A phenylalanine, set on a strand just ahead of a helix, is the landmark of this site on a bacterial RelE/ParE family toxin from a type II toxin-antitoxin system. The binder is an antibody Fv.

Target: MRERRVVFAPEAAEDLVGLYDWIAQQASPSVAMAYLERVEAFCLRLRIGSERGHLRADIRPGLRIIGFERRLTIAFVVGEDAVTILRVFAAGRNWEQSL

Starting design: VH: EVQLVESGGGLVQPGGSLRLSCAASGFTFSDYDMNWVRQAPGKGLEWVGQIKVEDDSYTTHYAESVKGRFTISRDDSKNSLYLQMNSLKTEDTAVYYCARSERYLIRFQYWGQGTTVTVSS VL: DIVMTQTPLSLSVTPGQPASISCKSSQSYKFKFLEQDINWVLQKPGQSPQRLIYELSNRDSGVPDRFSGSGSGTDFTLKISRVEAEDVGVYYCMQYIKSPTFGQGTKLEIK

All structures and outcomes here are a model's predictions, plausible but untested by experiment. Numbering runs sequentially along each chain. Antibody residues are marked heavy-chain or light-chain; all others belong to the target.

## Candidate 1

Problem: What does light-chain Y29F/K32D do in CDR-L1?

Solution: Predicted binding is much weaker. Light-chain Tyr29 lay against Val17 and Tyr20 and hydrogen-bonded to Asp21; phenylalanine, lacking the hydroxyl, holds none of them. The new aspartate also brings negative charge near Glu40, so either mutation could be responsible.

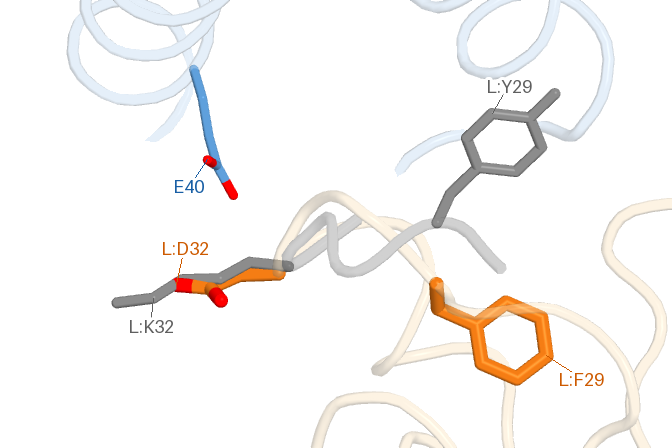
Light-chain Y29F/K32D near Glu40, with the old binder overlaid on the new pose, old side chains gray, new ones orange and target residues blue. In every panel, a dashed line is a polar contact in that particular model; the text counts only contacts that most of the models share.

## Candidate 2

Problem: What about light-chain Y29F/L56M, with the second mutation in CDR-L2?

Solution: This is a far poorer predicted binder. The phenylalanine again loses tyrosine's contacts, while light-chain position 56 has no steady partner before or after. Suspicion falls on the shared Y29F, though it is not tested alone.

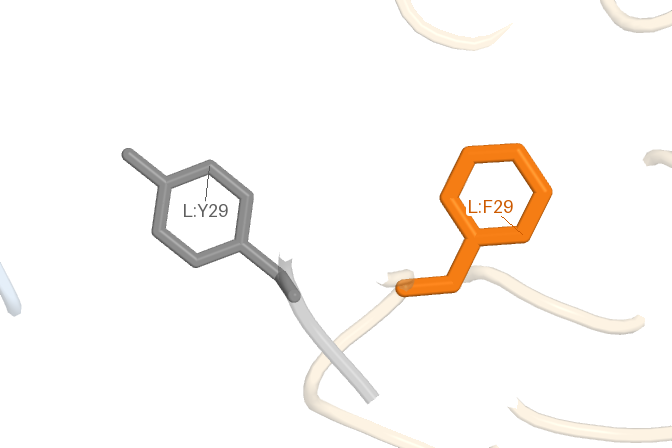
Light-chain Y29F, with the old binder overlaid on the new pose.

## Candidate 3

Problem: How does heavy-chain K52R/D55L fare with light-chain D37L/I97L?

Solution: The modelled interface improves, making this the best design so far. In CDR-H2, arginine preserves the Glu11 salt bridge, and leucine rests on Arg60 and Pro61, which aspartate only grazed. In CDR-L3, light-chain Leu97 gains helical Ala13 and Glu14, while light-chain Leu37 stays peripheral. Added nonpolar packing may outweigh the loss of light-chain Tyr29's hydrogen bond, but no single mutation can be credited.

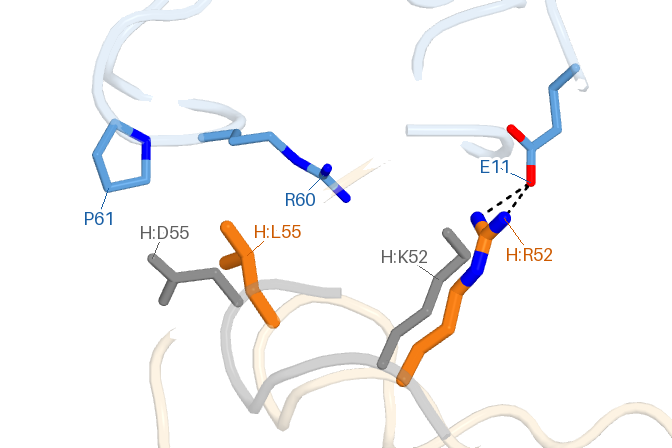
Heavy-chain K52R/D55L with Glu11, Arg60 and Pro61.

## Candidate 4

Problem: What follows from heavy-chain L55I and light-chain F31W?

Solution: Predicted binding is about the same, so neither is kept. Isoleucine retains Arg60 and Pro61. Tryptophan covers Tyr20, Met33, Leu36 and Glu40 as phenylalanine did, but misses Glu37; the larger ring seems to add little.

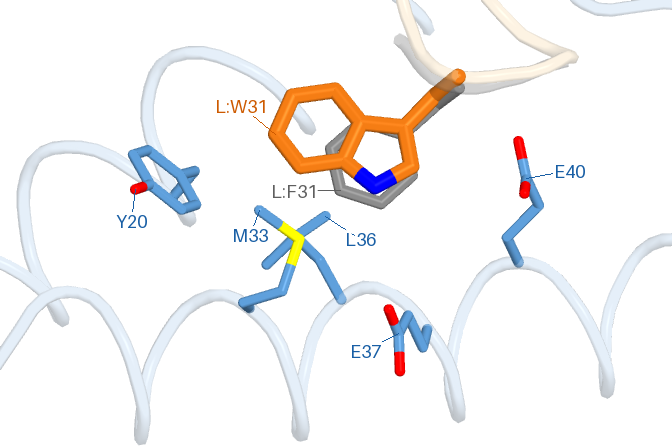
Light-chain F31W with Tyr20, Met33, Leu36, Glu37 and Glu40.

## Candidate 5

Problem: How does CDR-L1 respond to light-chain F31Y/Q36I?

Solution: The modelled interface deteriorates sharply. Tyrosine keeps only Leu36 and Glu40 from phenylalanine's helical patch. Light-chain Gln36 hydrogen-bonded to the strand backbone at Val6 and Phe8; isoleucine lies against Val7 and Phe8, but its side chain cannot form such bonds.

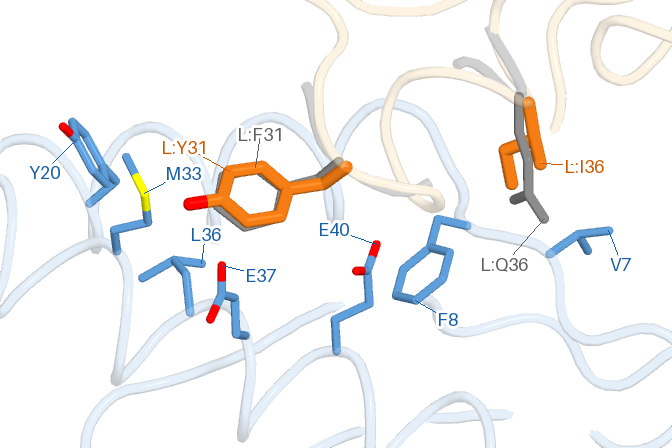
Light-chain F31Y/Q36I with Val7, Phe8, Tyr20, Met33, Leu36 and Glu40.

## Candidate 6

Problem: What happens when heavy-chain Y104V/L105W redistributes bulk in CDR-H3?

Solution: The calculation strongly disfavors it. Tyrosine hydrogen-bonded to Arg60 and covered Val77 and Leu86, whereas the short valine merely brushes Thr84. Tryptophan loses even leucine's glancing contacts, and heavy-chain Asp56 loses its salt bridge to Arg60.

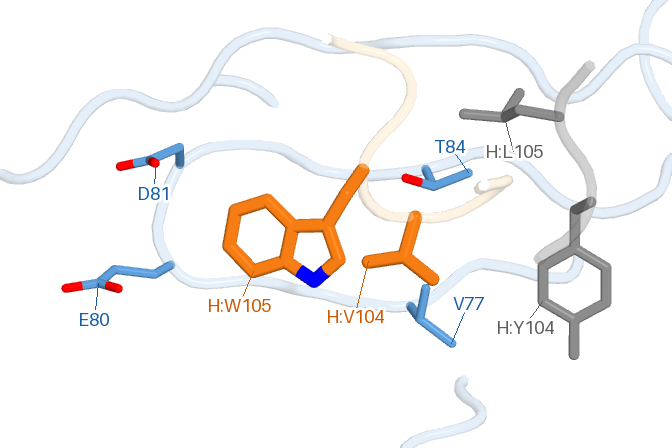
Heavy-chain Y104V/L105W near Val77, Glu80, Asp81 and Thr84, with the old binder overlaid.

## Candidate 7

Problem: How do heavy-chain Y104H and light-chain F33L perform?

Solution: Predicted binding is far weaker. Histidine keeps Leu86 but gives up Val77 and the Arg60 hydrogen bond. Leucine reaches Leu44 yet loses phenylalanine's contacts with Ala13, Leu16 and Leu36. Both smaller side chains probably underfill their hydrophobic patches.

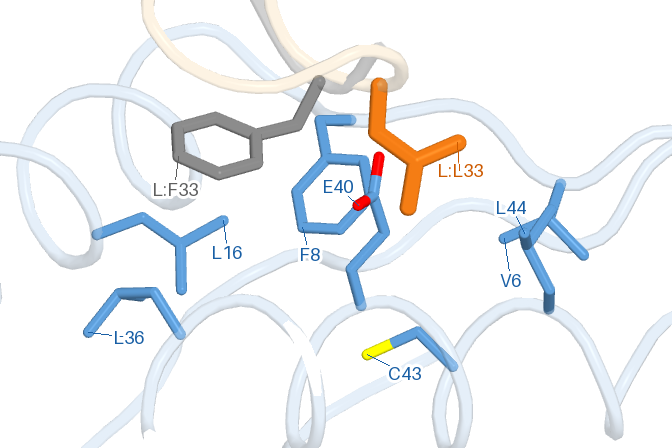
Light-chain F33L with Phe8, Leu16, Leu36, Glu40 and Leu44.

## Candidate 8

Problem: What does heavy-chain R52K/L55V do in CDR-H2?

Solution: The calculation has no clear preference, and the pair is set aside. Lysine pairs with Glu11 as arginine did, suggesting either cation serves. The shorter valine loses Pro61 and only skims Arg60, at little apparent cost.

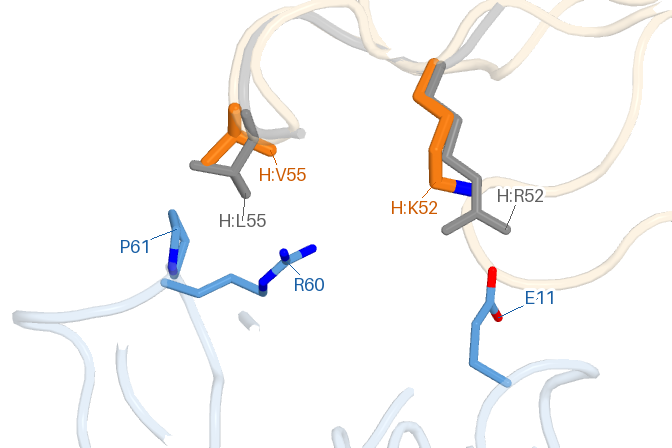
Heavy-chain R52K/L55V with Glu11, Arg60 and Pro61.

## Candidate 9

Problem: What if light-chain F31R/F33I replaces both rings?

Solution: The result is a poorer predicted binder. Arginine forms salt bridges with Glu37 and Glu40 but leaves Tyr20 and Leu36. Isoleucine loses Leu36 and the backbone hydrogen bond to Glu40. Charge pairing apparently does not repay these losses.

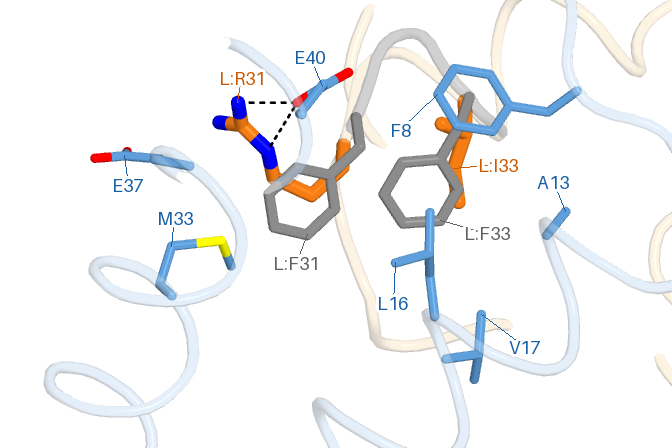
Light-chain F31R/F33I with Phe8, Ala13, Leu16, Met33, Glu37 and Glu40.

## Candidate 10

Problem: What comes of removing two charges with light-chain K30I/E55Q?

Solution: Predicted binding becomes much weaker. Isoleucine settles against Met33, which lysine hardly reached, but neutral glutamine cannot keep CDR-L2's salt bridge to Arg5. That loss is the likelier cause.

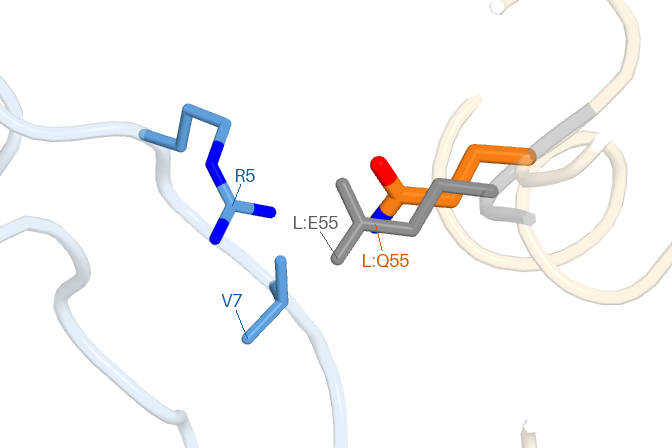
Light-chain E55Q with Arg5 and Val7.

## Candidate 11

Problem: How does heavy-chain R52H/R107Q combine with light-chain F31R/L97K?

Solution: The modelled interface deteriorates greatly. Histidine drops the Glu11 salt bridge, light-chain Arg31 shifts toward Val17 and Tyr20, and CDR-L1 loses its backbone hydrogen bonds to Glu40. Glutamine removes a positive charge near Arg5 and lysine pairs with Glu14, evidently without compensating.

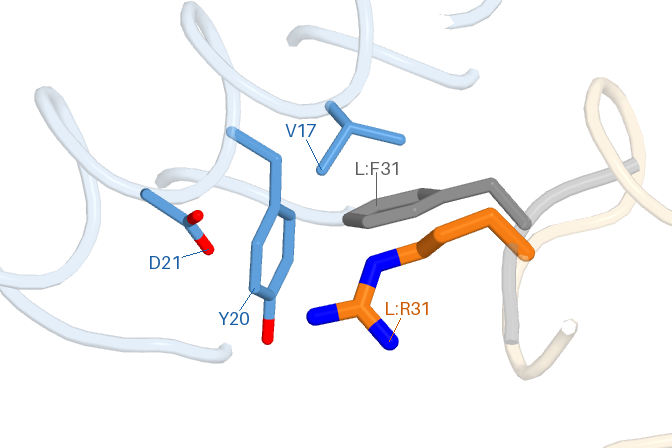
Light-chain F31R near Val17, Tyr20 and Asp21, with the old binder overlaid.

## Candidate 12

Problem: What is the effect of light-chain E55D/L97R?

Solution: It is disfavored by the calculation. Aspartate retains the Arg5 salt bridge, but arginine only grazes the helix where leucine fitted against Ala13 and Glu14. Light-chain Phe31 also loses Glu37 and Glu40, so reduced packing is a plausible explanation.

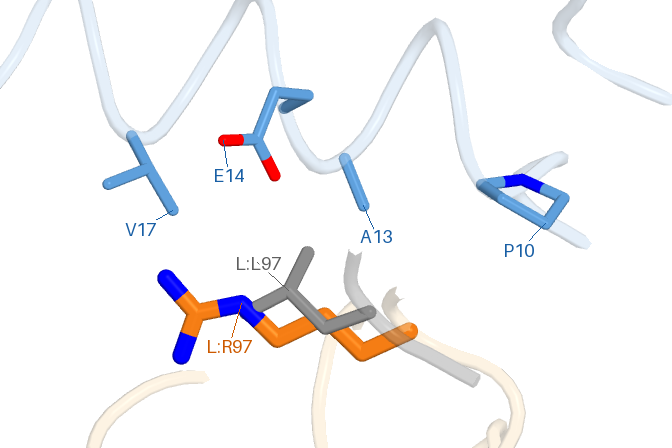
Light-chain L97R with Pro10, Ala13, Glu14 and Val17.

## Candidate 13

Problem: Where do heavy-chain D33N and light-chain N58R lead?

Solution: Predicted binding is stronger, and both join the best design so far. Heavy-chain position 33, in CDR-H1, makes no steady contact either way. The CDR-L2 arginine lies against Arg5, adding contact but bringing like charges together. The contacts do not clearly explain the gain.

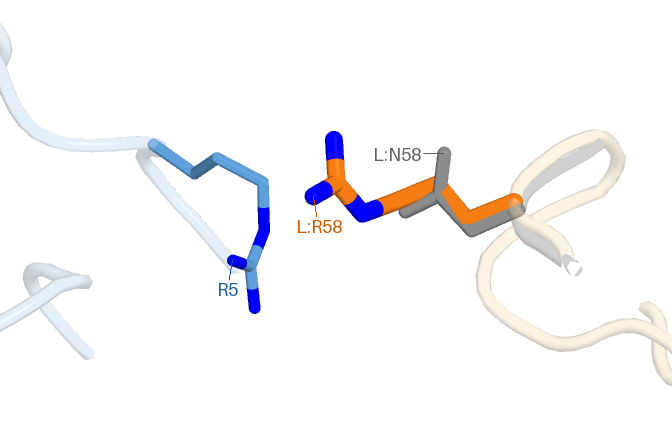
Light-chain N58R beside Arg5.

## Candidate 14

Problem: How do heavy-chain D56E and light-chain R58Q compare?

Solution: Predicted binding hardly changes, and neither is retained. Glutamine touches Arg5 without repulsion, while CDR-H2 loses its salt bridges to Arg60 and Glu11. New CDR-H3 contacts with Ala9, Glu11 and the Ser98 backbone may offset this.

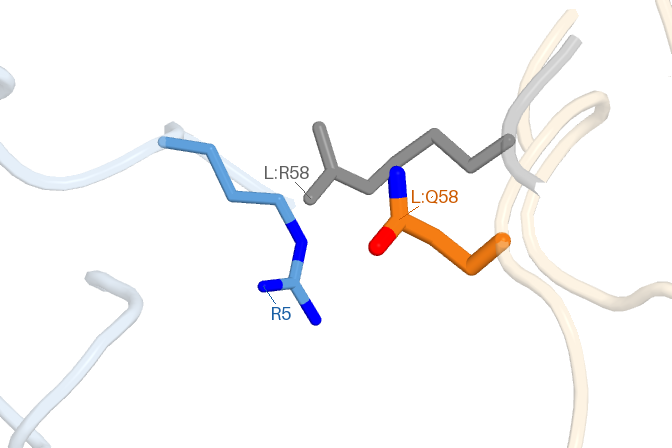
Light-chain R58Q beside Arg5.

## Candidate 15

Problem: What if heavy-chain D56E accompanies light-chain F33P?

Solution: This makes a much poorer predicted binder. Glutamate trades the Arg60 salt bridge for a place near like-charged Glu11. Proline loses Ala13, Leu16, Leu36 and the backbone hydrogen bond to Glu40. Since candidate 14 tolerates D56E, proline, small and lacking a backbone NH, is the main suspect.

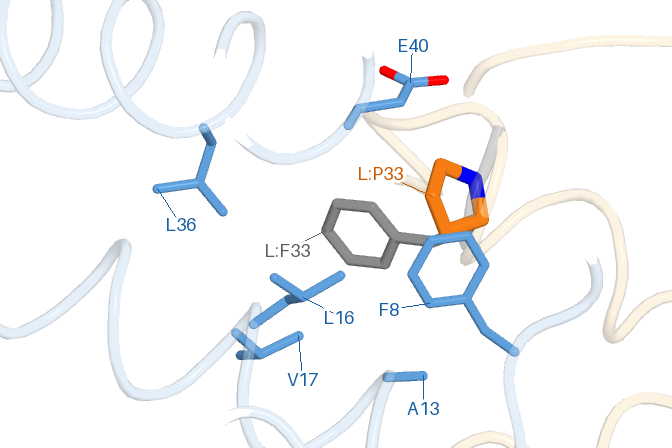
Light-chain F33P with Phe8, Ala13, Leu16, Leu36 and Glu40.

## Candidate 16

Problem: What do heavy-chain R107N and light-chain K32E do together?

Solution: The calculation favors them, giving a new best design so far. Asparagine removes a positive charge near Arg5, which now pairs with heavy-chain Glu102. Light-chain Glu32 keeps the backbone hydrogen bond to Glu40 and reaches Leu44. Relieved repulsion and new packing may both contribute.

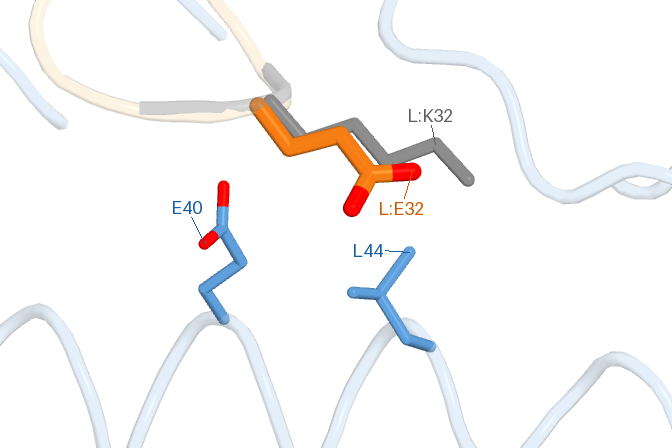
Light-chain K32E with Glu40 and Leu44.

## Candidate 17

Problem: How does heavy-chain Y104H fare alongside light-chain L97R?

Solution: Predicted binding is weaker. Histidine holds Thr84 and Leu86 but loses Val77. Arginine exchanges leucine's packing against Ala13 and Glu14 for a Glu14 salt bridge, which seems insufficient to cover the lost nonpolar contact.

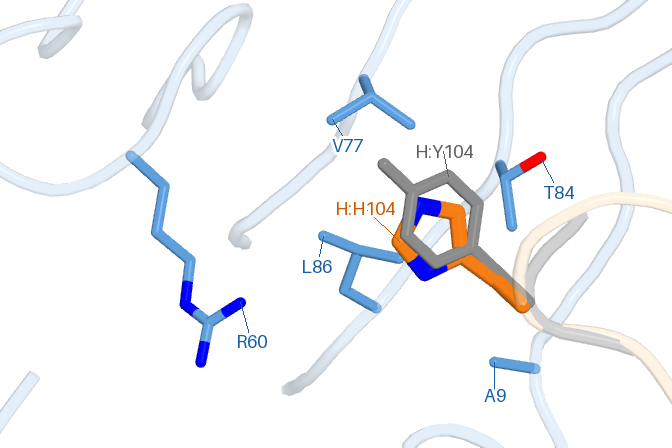
Heavy-chain Y104H with Ala9, Arg60, Val77, Thr84 and Leu86.

## Candidate 18

Problem: What results from heavy-chain E54K and light-chain E32L?

Solution: The modelled interface is about as good, and neither is adopted. Heavy-chain position 54 has no steady partner with either charge. Leucine keeps glutamate's Leu44 contact and backbone bond to Glu40, suggesting that negative charge is unnecessary here.

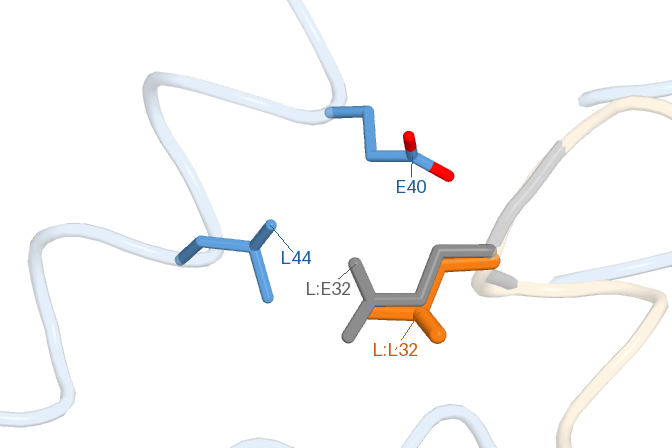
Light-chain E32L with Glu40 and Leu44.

## What this target wants

Candidate 16 is the best overall and a far better predicted binder than the start. It carries heavy-chain D33N/K52R/D55L/R107N and light-chain K32E/D37L/N58R/I97L.

Final design: VH: EVQLVESGGGLVQPGGSLRLSCAASGFTFSDYNMNWVRQAPGKGLEWVGQIRVELDSYTTHYAESVKGRFTISRDDSKNSLYLQMNSLKTEDTAVYYCARSERYLINFQYWGQGTTVTVSS VL: DIVMTQTPLSLSVTPGQPASISCKSSQSYKFEFLEQLINWVLQKPGQSPQRLIYELSRRDSGVPDRFSGSGSGTDFTLKISRVEAEDVGVYYCMQYLKSPTFGQGTKLEIK

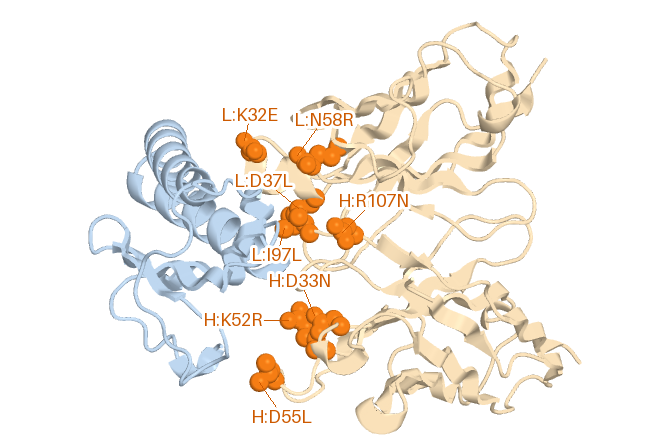
The final complex, with the target pale blue, the binder pale orange and side chains that differ from the start as orange spheres.

The predictions favor aromatic rings on the hydrophobic patches: light-chain Phe33 among Phe8, Leu16 and Leu36, phenylalanine or tryptophan at light-chain 31 against Tyr20 and Met33, and heavy-chain Tyr104 over Val77 and Leu86. Leucine suits light-chain 97, while heavy-chain 55 accepts leucine, isoleucine or valine.

Around these, they favor light-chain Gln36 bonding to the strand backbone, CDR-L1 backbone bonds to Glu40, an acid at light-chain 55 facing Arg5, and arginine or lysine at heavy-chain 52 facing Glu11.

They argue against shrinking the aromatic anchors, removing light-chain Tyr29's hydroxyl, or trading packing at light-chain 31 and 97 for salt bridges. Because every candidate combines mutations, each of these preferences remains an inference.